Side-chain changes in a minibinder against restriction endonuclease subunit S

The binder covered a helical surface of restriction endonuclease subunit S from Bacilli, running from a cluster of tyrosines, across a hydrophobic patch bordered by charged residues, to a group of asparagines.

The target sequence, which may be one domain of the protein, was: MTKYKLSEISEIKNGKKIRSREGSIPIYGSNGQIGVTNQANSPKNSIIIGRVGANAGSVFFSENQSWISDNAMYLSSDTNKVDSIYLFYYLKNLDLNRLAHGSAQPLINQKILNNLELDLPCLKDQKKTSTRIALFDKKIELNNKINANLAV

The starting binder, 90 residues long, was: MSKKLTKKEMKKLLKELKKAFETDSKKAKKIADKMFEKTLSLEDTPNYPFIRYAGKKIYKKALKSIKKDDKLLKKNVLEEFELFIDLFFD

A model of the two together, with the target as the first chain:
Amino acid sequence: MTKYKLSEISEIKNGKKIRSREGSIPIYGSNGQIGVTNQANSPKNSIIIGRVGANAGSVFFSENQSWISDNAMYLSSDTNKVDSIYLFYYLKNLDLNRLAHGSAQPLINQKILNNLELDLPCLKDQKKTSTRIALFDKKIELNNKINANLAV
Amino acid sequence: MSKKLTKKEMKKLLKELKKAFETDSKKAKKIADKMFEKTLSLEDTPNYPFIRYAGKKIYKKALKSIKKDDKLLKKNVLEEFELFIDLFFD
Repeated sequence: MTKYKLSEISEIKNGKKIRSREGSIPIYGSNGQIGVTNQANSPKNSIIIGRVGANAGSVFFSENQSWISDNAMYLSSDTNKVDSIYLFYYLKNLDLNRLAHGSAQPLINQKILNNLELDLPCLKDQKKTSTRIALFDKKIELNNKINANLAV
Repeated sequence: MSKKLTKKEMKKLLKELKKAFETDSKKAKKIADKMFEKTLSLEDTPNYPFIRYAGKKIYKKALKSIKKDDKLLKKNVLEEFELFIDLFFD
């Protein structure tokens, strides 16, 4: 296990206001995928973190270039040190909403996130773990879809 | 205990859970509780938080399936526990 600050293994940027709802490029906000657009502001394999409101500290993953809305941030991994999928599940499991400040309007910013300390296994072990968890989550997702289609 | 012994015990519990889902909801809950407790026995591994997260999801679904007597949900629980054991236990 090696200790890192999140700033040592990633770069975080704020999202921007949505400009168009026409196209095929996903839009992600603090509550997940919320539409499509004609431009991207994030690279592939970005981790999306909710910045403001009730969804501050939410964590999503996009395999494709996407437009990240201004109520969220996006994180790009240093793939020499961390697997993007592993980091996604790591952050998702941390319950980031505990870091939000403000009682009326919770807020998480880049400074708070960049100072997080993570204890990471070697890259090989990260990839092994992320593969196993992803396979399991796909099965859960499939079963949830089947149940929704059969239930009234 | 070794991970190999734990996998064998978990597979045995899964067979017992399948039977209990059909006949005895109190026994089914006790078996699901025990399966989750054995998931917690992996606590000393670097991947434990992820395994605990996965095990907790199935466990909550198992409790819901028993409370609602939901046969489809019980089938899902059995399939998901089987995959979970295969992926995370030796």

All structures and effects on binding were computed rather than measured. Each mutant was built from and compared with the template, meaning the best design at that point, and every change was to the binder.

The first mutant combined T45V, at a loop position with no lasting target contact, and N76Q in helix 4, where the asparagine lay against target N143 and hydrogen-bonded to target N147. The pair was predicted to be beneficial and became the template. Q76 kept both interactions, and V45 stayed out of the interface. Binder Y53 and L87 gained contacts with target N93 and R132, respectively, while binder L72 drew back from target N147 and L150. The longer amide may have let the helix settle differently, although neither change was tested alone.

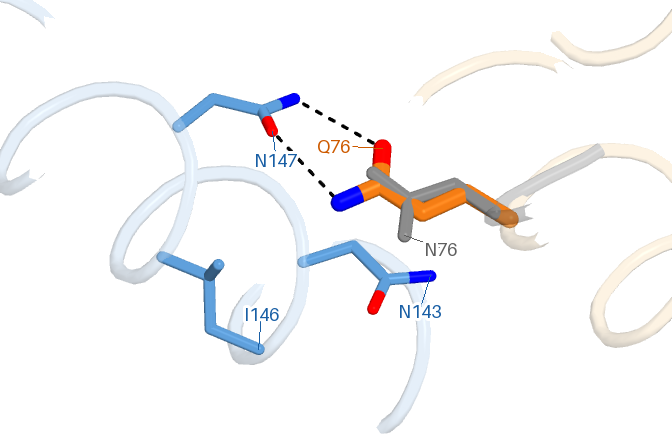
N76Q is shown with the old side chain in gray, the new one in orange, and target N143, I146 and N147 in blue. Only one of the repeated predictions is pictured each time, with dashes for its possible hydrogen bonds; the text goes by what most predictions agree on, which may be fewer bonds.

S25P in helix 2 and P49M in helix 3 replaced residues that had no consistent contact with the target. Together they were predicted to be neutral, and the template was retained. M49 did reach target Y90 and N93, but a proline in helix 2, which removes a backbone hydrogen-bond donor, may have offset any gain.

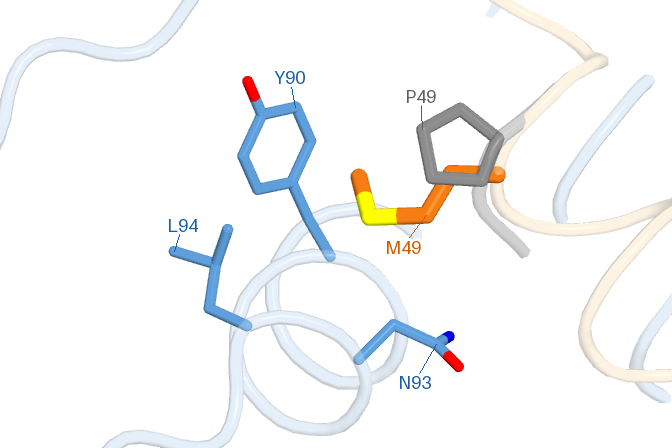
P49M is shown with target Y90, N93 and L94.

In helix 4, F84R replaced a ring that rested on target F136, and L87F enlarged a leucine that touched target R132, L135 and F136. This mutant was predicted to be severely damaging. It could not be placed reliably on the target, so its contacts were unknown. A charge on the hydrophobic patch was a plausible cause, as was crowding by the new ring.

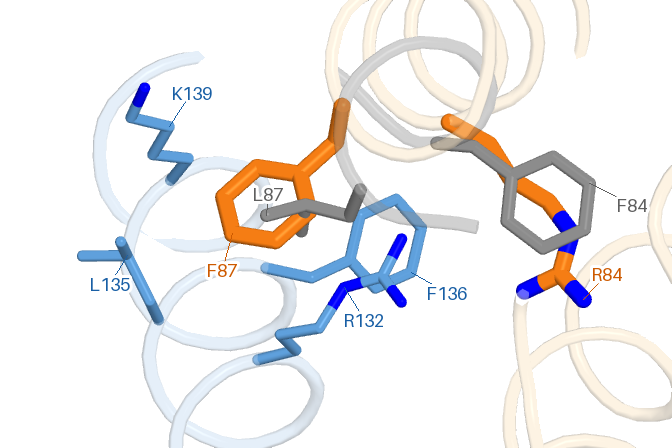
L87F and F84R appear beside target R132, L135, F136 and K139.

Q76N restored the original residue facing target N143 and N147, while L87I reshaped the side chain on target R132, L135 and F136. The modelled interface deteriorated. N76 kept the same partners, binder L72 regained its earlier contacts, and binder K61 hydrogen-bonded to target N144, but I87 no longer reached target L135. Branching nearer the backbone may have suited this patch less well, though the reversion could also have contributed.

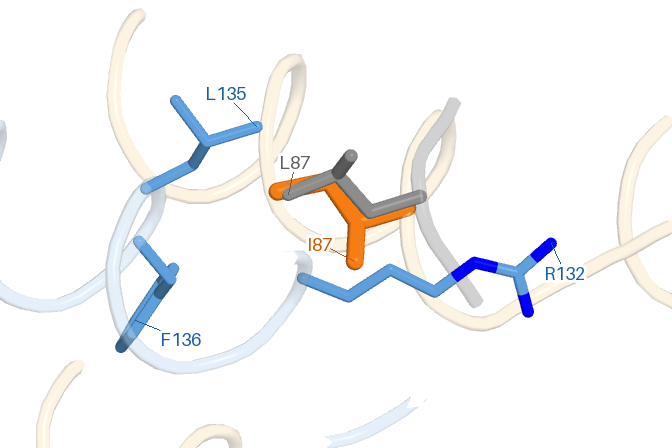
L87I is drawn with target R132, L135 and F136.

P49M, at the proline lacking target contact, was next paired with I58V, which shortened a helix 3 residue lying against target F136. This combination was predicted to improve binding, and both changes were carried forward. M49 again met target Y90 and N93, V58 only grazed target F136, and binder Y53 gained contact with target Y89. The flexible, nonpolar methionine plausibly extended coverage of the tyrosine cluster. Because its earlier pairing had been neutral, however, the accompanying change appeared to matter as well.

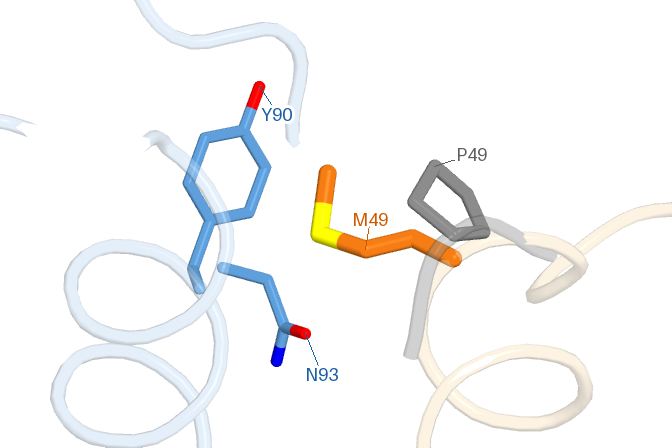
P49M appears next to target Y90 and N93.

F50L removed a helix 3 ring nestled among target Y86, Y89, Y90 and T129, and L72K altered a helix 4 residue that only brushed target N147 and L150. Binding was predicted to be greatly impaired. L50 touched target Y86, N93, T129 and I133 but not Y89 or Y90, binder M49 lost its contacts, and K72 remained peripheral. The likelier cause was the loss of a flat aromatic surface against the tyrosines.

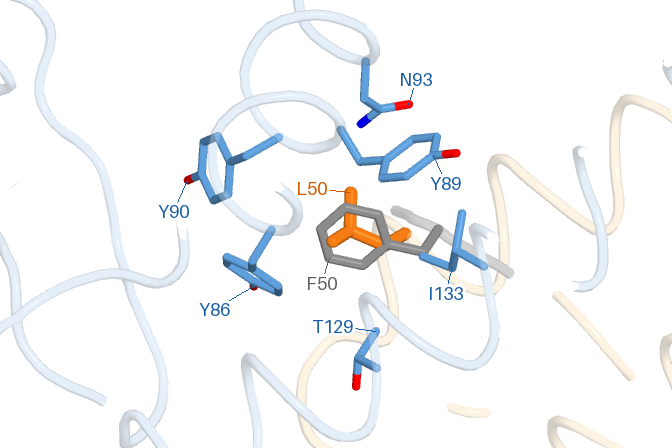
F50L is shown among target Y86, Y89, Y90, N93, T129 and I133.

Another mutant carried N47D, K61T and D69G. Binder N47, in a loop, had hydrogen-bonded to target T129; K61, in helix 3, had skimmed target N143, N144 and N147; and D69, in a loop, had no regular partner on the target. The set was predicted to be advantageous and became the template. None of the new residues held a target contact, but binder L87 gained a backbone hydrogen bond to target R132, and binder F88 reached target F136. Contacts at the changed sites did not explain the gain, which may have come indirectly from better seating of helix 4.

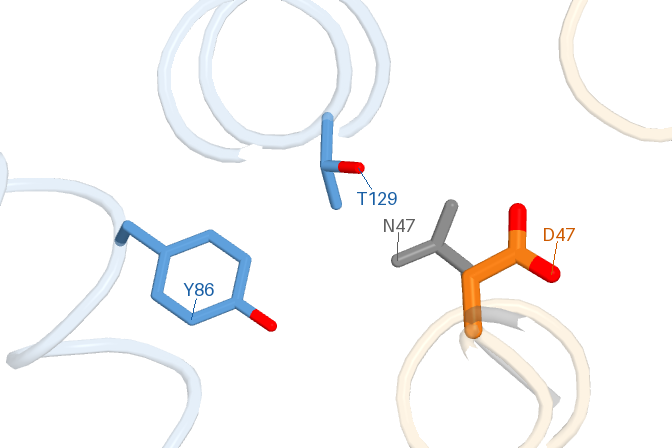
N47D is drawn beside target Y86 and T129.

F50W enlarged the ring in the target's tyrosine cluster, and F88Y added a hydroxyl to the helix 4 ring lying on target R132, I133 and F136. The modelled interface deteriorated sharply. The binder shifted, bringing W50 onto target R132 and I133 and leaving Y88 disengaged. The salt bridge from binder E79 to target K139 was also lost. One or both sites apparently could not accommodate a larger, more polar ring.

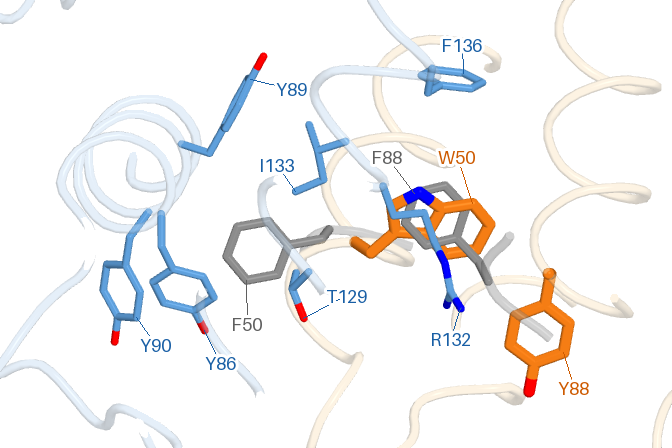
F50W and F88Y are shown with target Y86, Y89, Y90, T129, R132, I133 and F136.

F36N changed a helix 2 residue outside the interface, while M49L and F50M altered the neighbors that together covered target Y86, Y89, Y90, N93 and T129. The result was predicted to be highly deleterious, and no dependable binding arrangement emerged. Loss of the F50 ring may again have been responsible, but a polar residue at position 36 could also have weakened the binder's own fold.

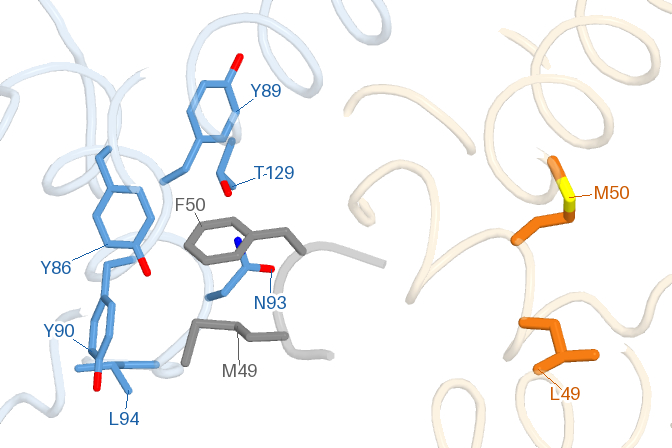
F50M and M49L are laid onto the template's pose beside target Y86, Y89, Y90, N93, L94 and T129.

F50I put a branched aliphatic residue in place of the ring among the target's tyrosines, and F84W enlarged the ring on target F136. These changes were predicted to impair binding substantially. I50 touched target Y86, Y89 and I133, but neither it nor binder M49 held target Y90, and binder Y53 lost its hydrogen bond to target D137. Since W84 kept its partner, the contacts pointed more toward position 50, without clearing the tryptophan.

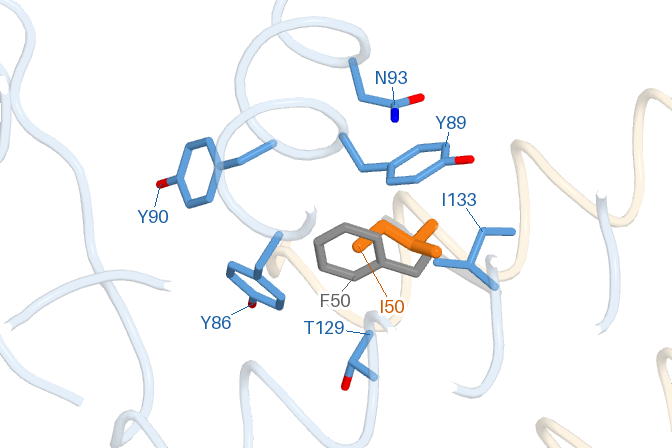
F50I appears among target Y86, Y89, Y90, N93, T129 and I133.

E80K reversed the charge of a helix 4 residue that lay against target I140 and hydrogen-bonded to target N143, while F88N put a small amide in place of the ring on target R132, I133 and F136. The pair was predicted to be very damaging, and the binder's position became uncertain. Either change could have sufficed, since lysine's charged amine cannot accept a hydrogen bond and asparagine offers little nonpolar surface.

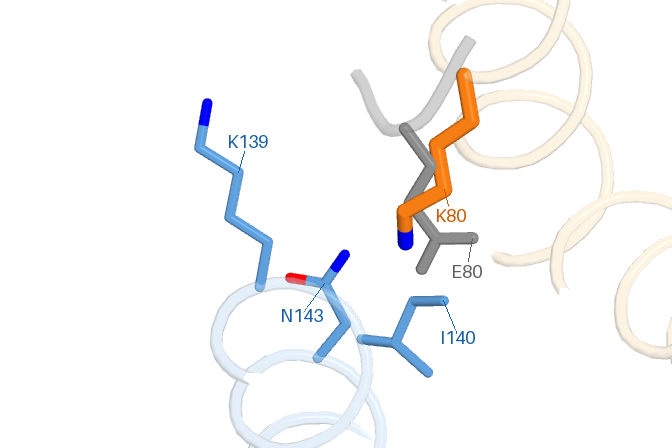
E80K is shown with target K139, I140 and N143.

F84W was then combined with F88M, altering both helix 4 phenylalanines that met target F136. A large deterioration of the modelled interface followed. W84 made only glancing contact with that residue, M88 held none with the target, and binder E79 lost its salt bridge. Both replacements were hydrophobic, which suggested that this patch also demanded a particular shape.

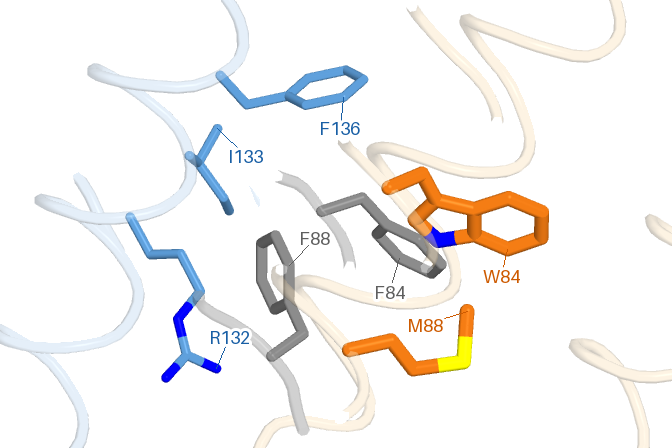
F88M and F84W are drawn with target R132, I133 and F136.

V58R introduced a long, charged residue where valine had grazed target F136, and F88H replaced the ring on target R132, I133 and F136 with a smaller, polar one. This mutant was predicted to be strongly deleterious. Its complex was too uncertain to interpret, but the cost of burying polar groups against the hydrophobic patch was a reasonable explanation.

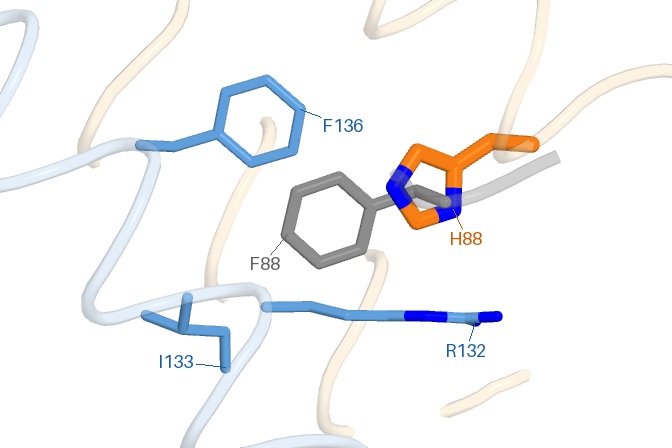
F88H appears beside target R132, I133 and F136.

M49W and L87Y placed bulky aromatics where methionine had touched target Y90 and N93 and leucine had touched target R132, L135 and F136. They were predicted to impair binding severely. W49 spread over target Y86, Y89, Y90, N93 and I133, while binder F50 lost those tyrosines and Y87 lost target R132. The tryptophan seemed to have won its contacts by displacing its neighbor, so broader contact at one position did not mean a better interface.

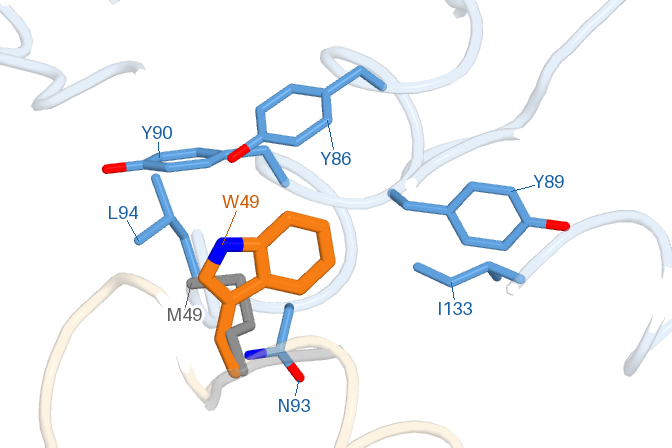
M49W is shown among target Y86, Y89, Y90, N93, L94 and I133.

F84M and F88I substituted aliphatic side chains for the rings that together covered target R132, I133 and F136. The modelled interface deteriorated greatly. The binder moved, M84 scarcely reached target F136, I88 was disengaged, and binder F50 lost target Y86 and Y89. A new salt bridge from binder D47 to target R132 did not compensate. The two rings had probably helped to hold the whole binder in register.

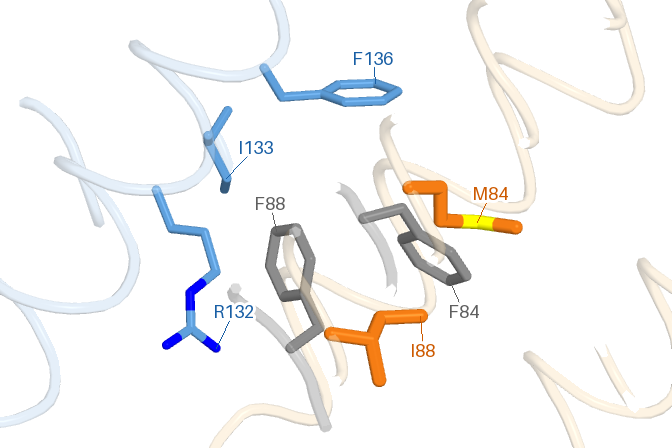
F88I and F84M are drawn beside target R132, I133 and F136.

The best design overall carried T45V, N47D, P49M, I58V, K61T, D69G and N76Q. Its interface was modelled with confidence, and it was predicted to bind far better than the starting design.

Its sequence was: MSKKLTKKEMKKLLKELKKAFETDSKKAKKIADKMFEKTLSLEDVPDYMFIRYAGKKVYKTALKSIKKGDKLLKKQVLEEFELFIDLFFD

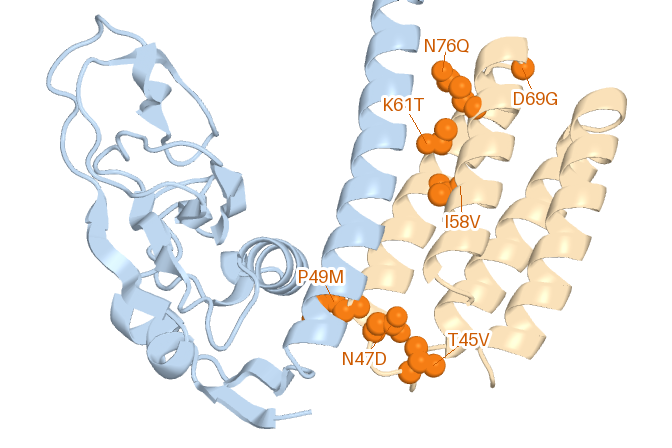
The final complex is shown with the target in pale blue, the binder in pale orange, and side chains that differ from the start as orange spheres.

Overall, the predictions favored a binder with two closely fitted nonpolar regions. At the target's tyrosine cluster they favored phenylalanine at binder position 50, with a flexible methionine at 49. Around target F136 they favored phenylalanines at binder positions 84 and 88 and leucine at 87. Every mutant that altered position 50, 84, 87 or 88 was predicted to bind worse, although none of these was changed alone.

Polar contacts completed the favored interface, with binder Q76 and E80 hydrogen-bonding to the target's asparagines. Binder Y53 and K57 engaged target D137, and binder E79 paired with target K139, but these positions were never varied. The predictions argued against charged or polar substitutions facing the hydrophobic patch, aliphatic replacements for the interface phenylalanines, and larger rings that could displace well-seated neighbors.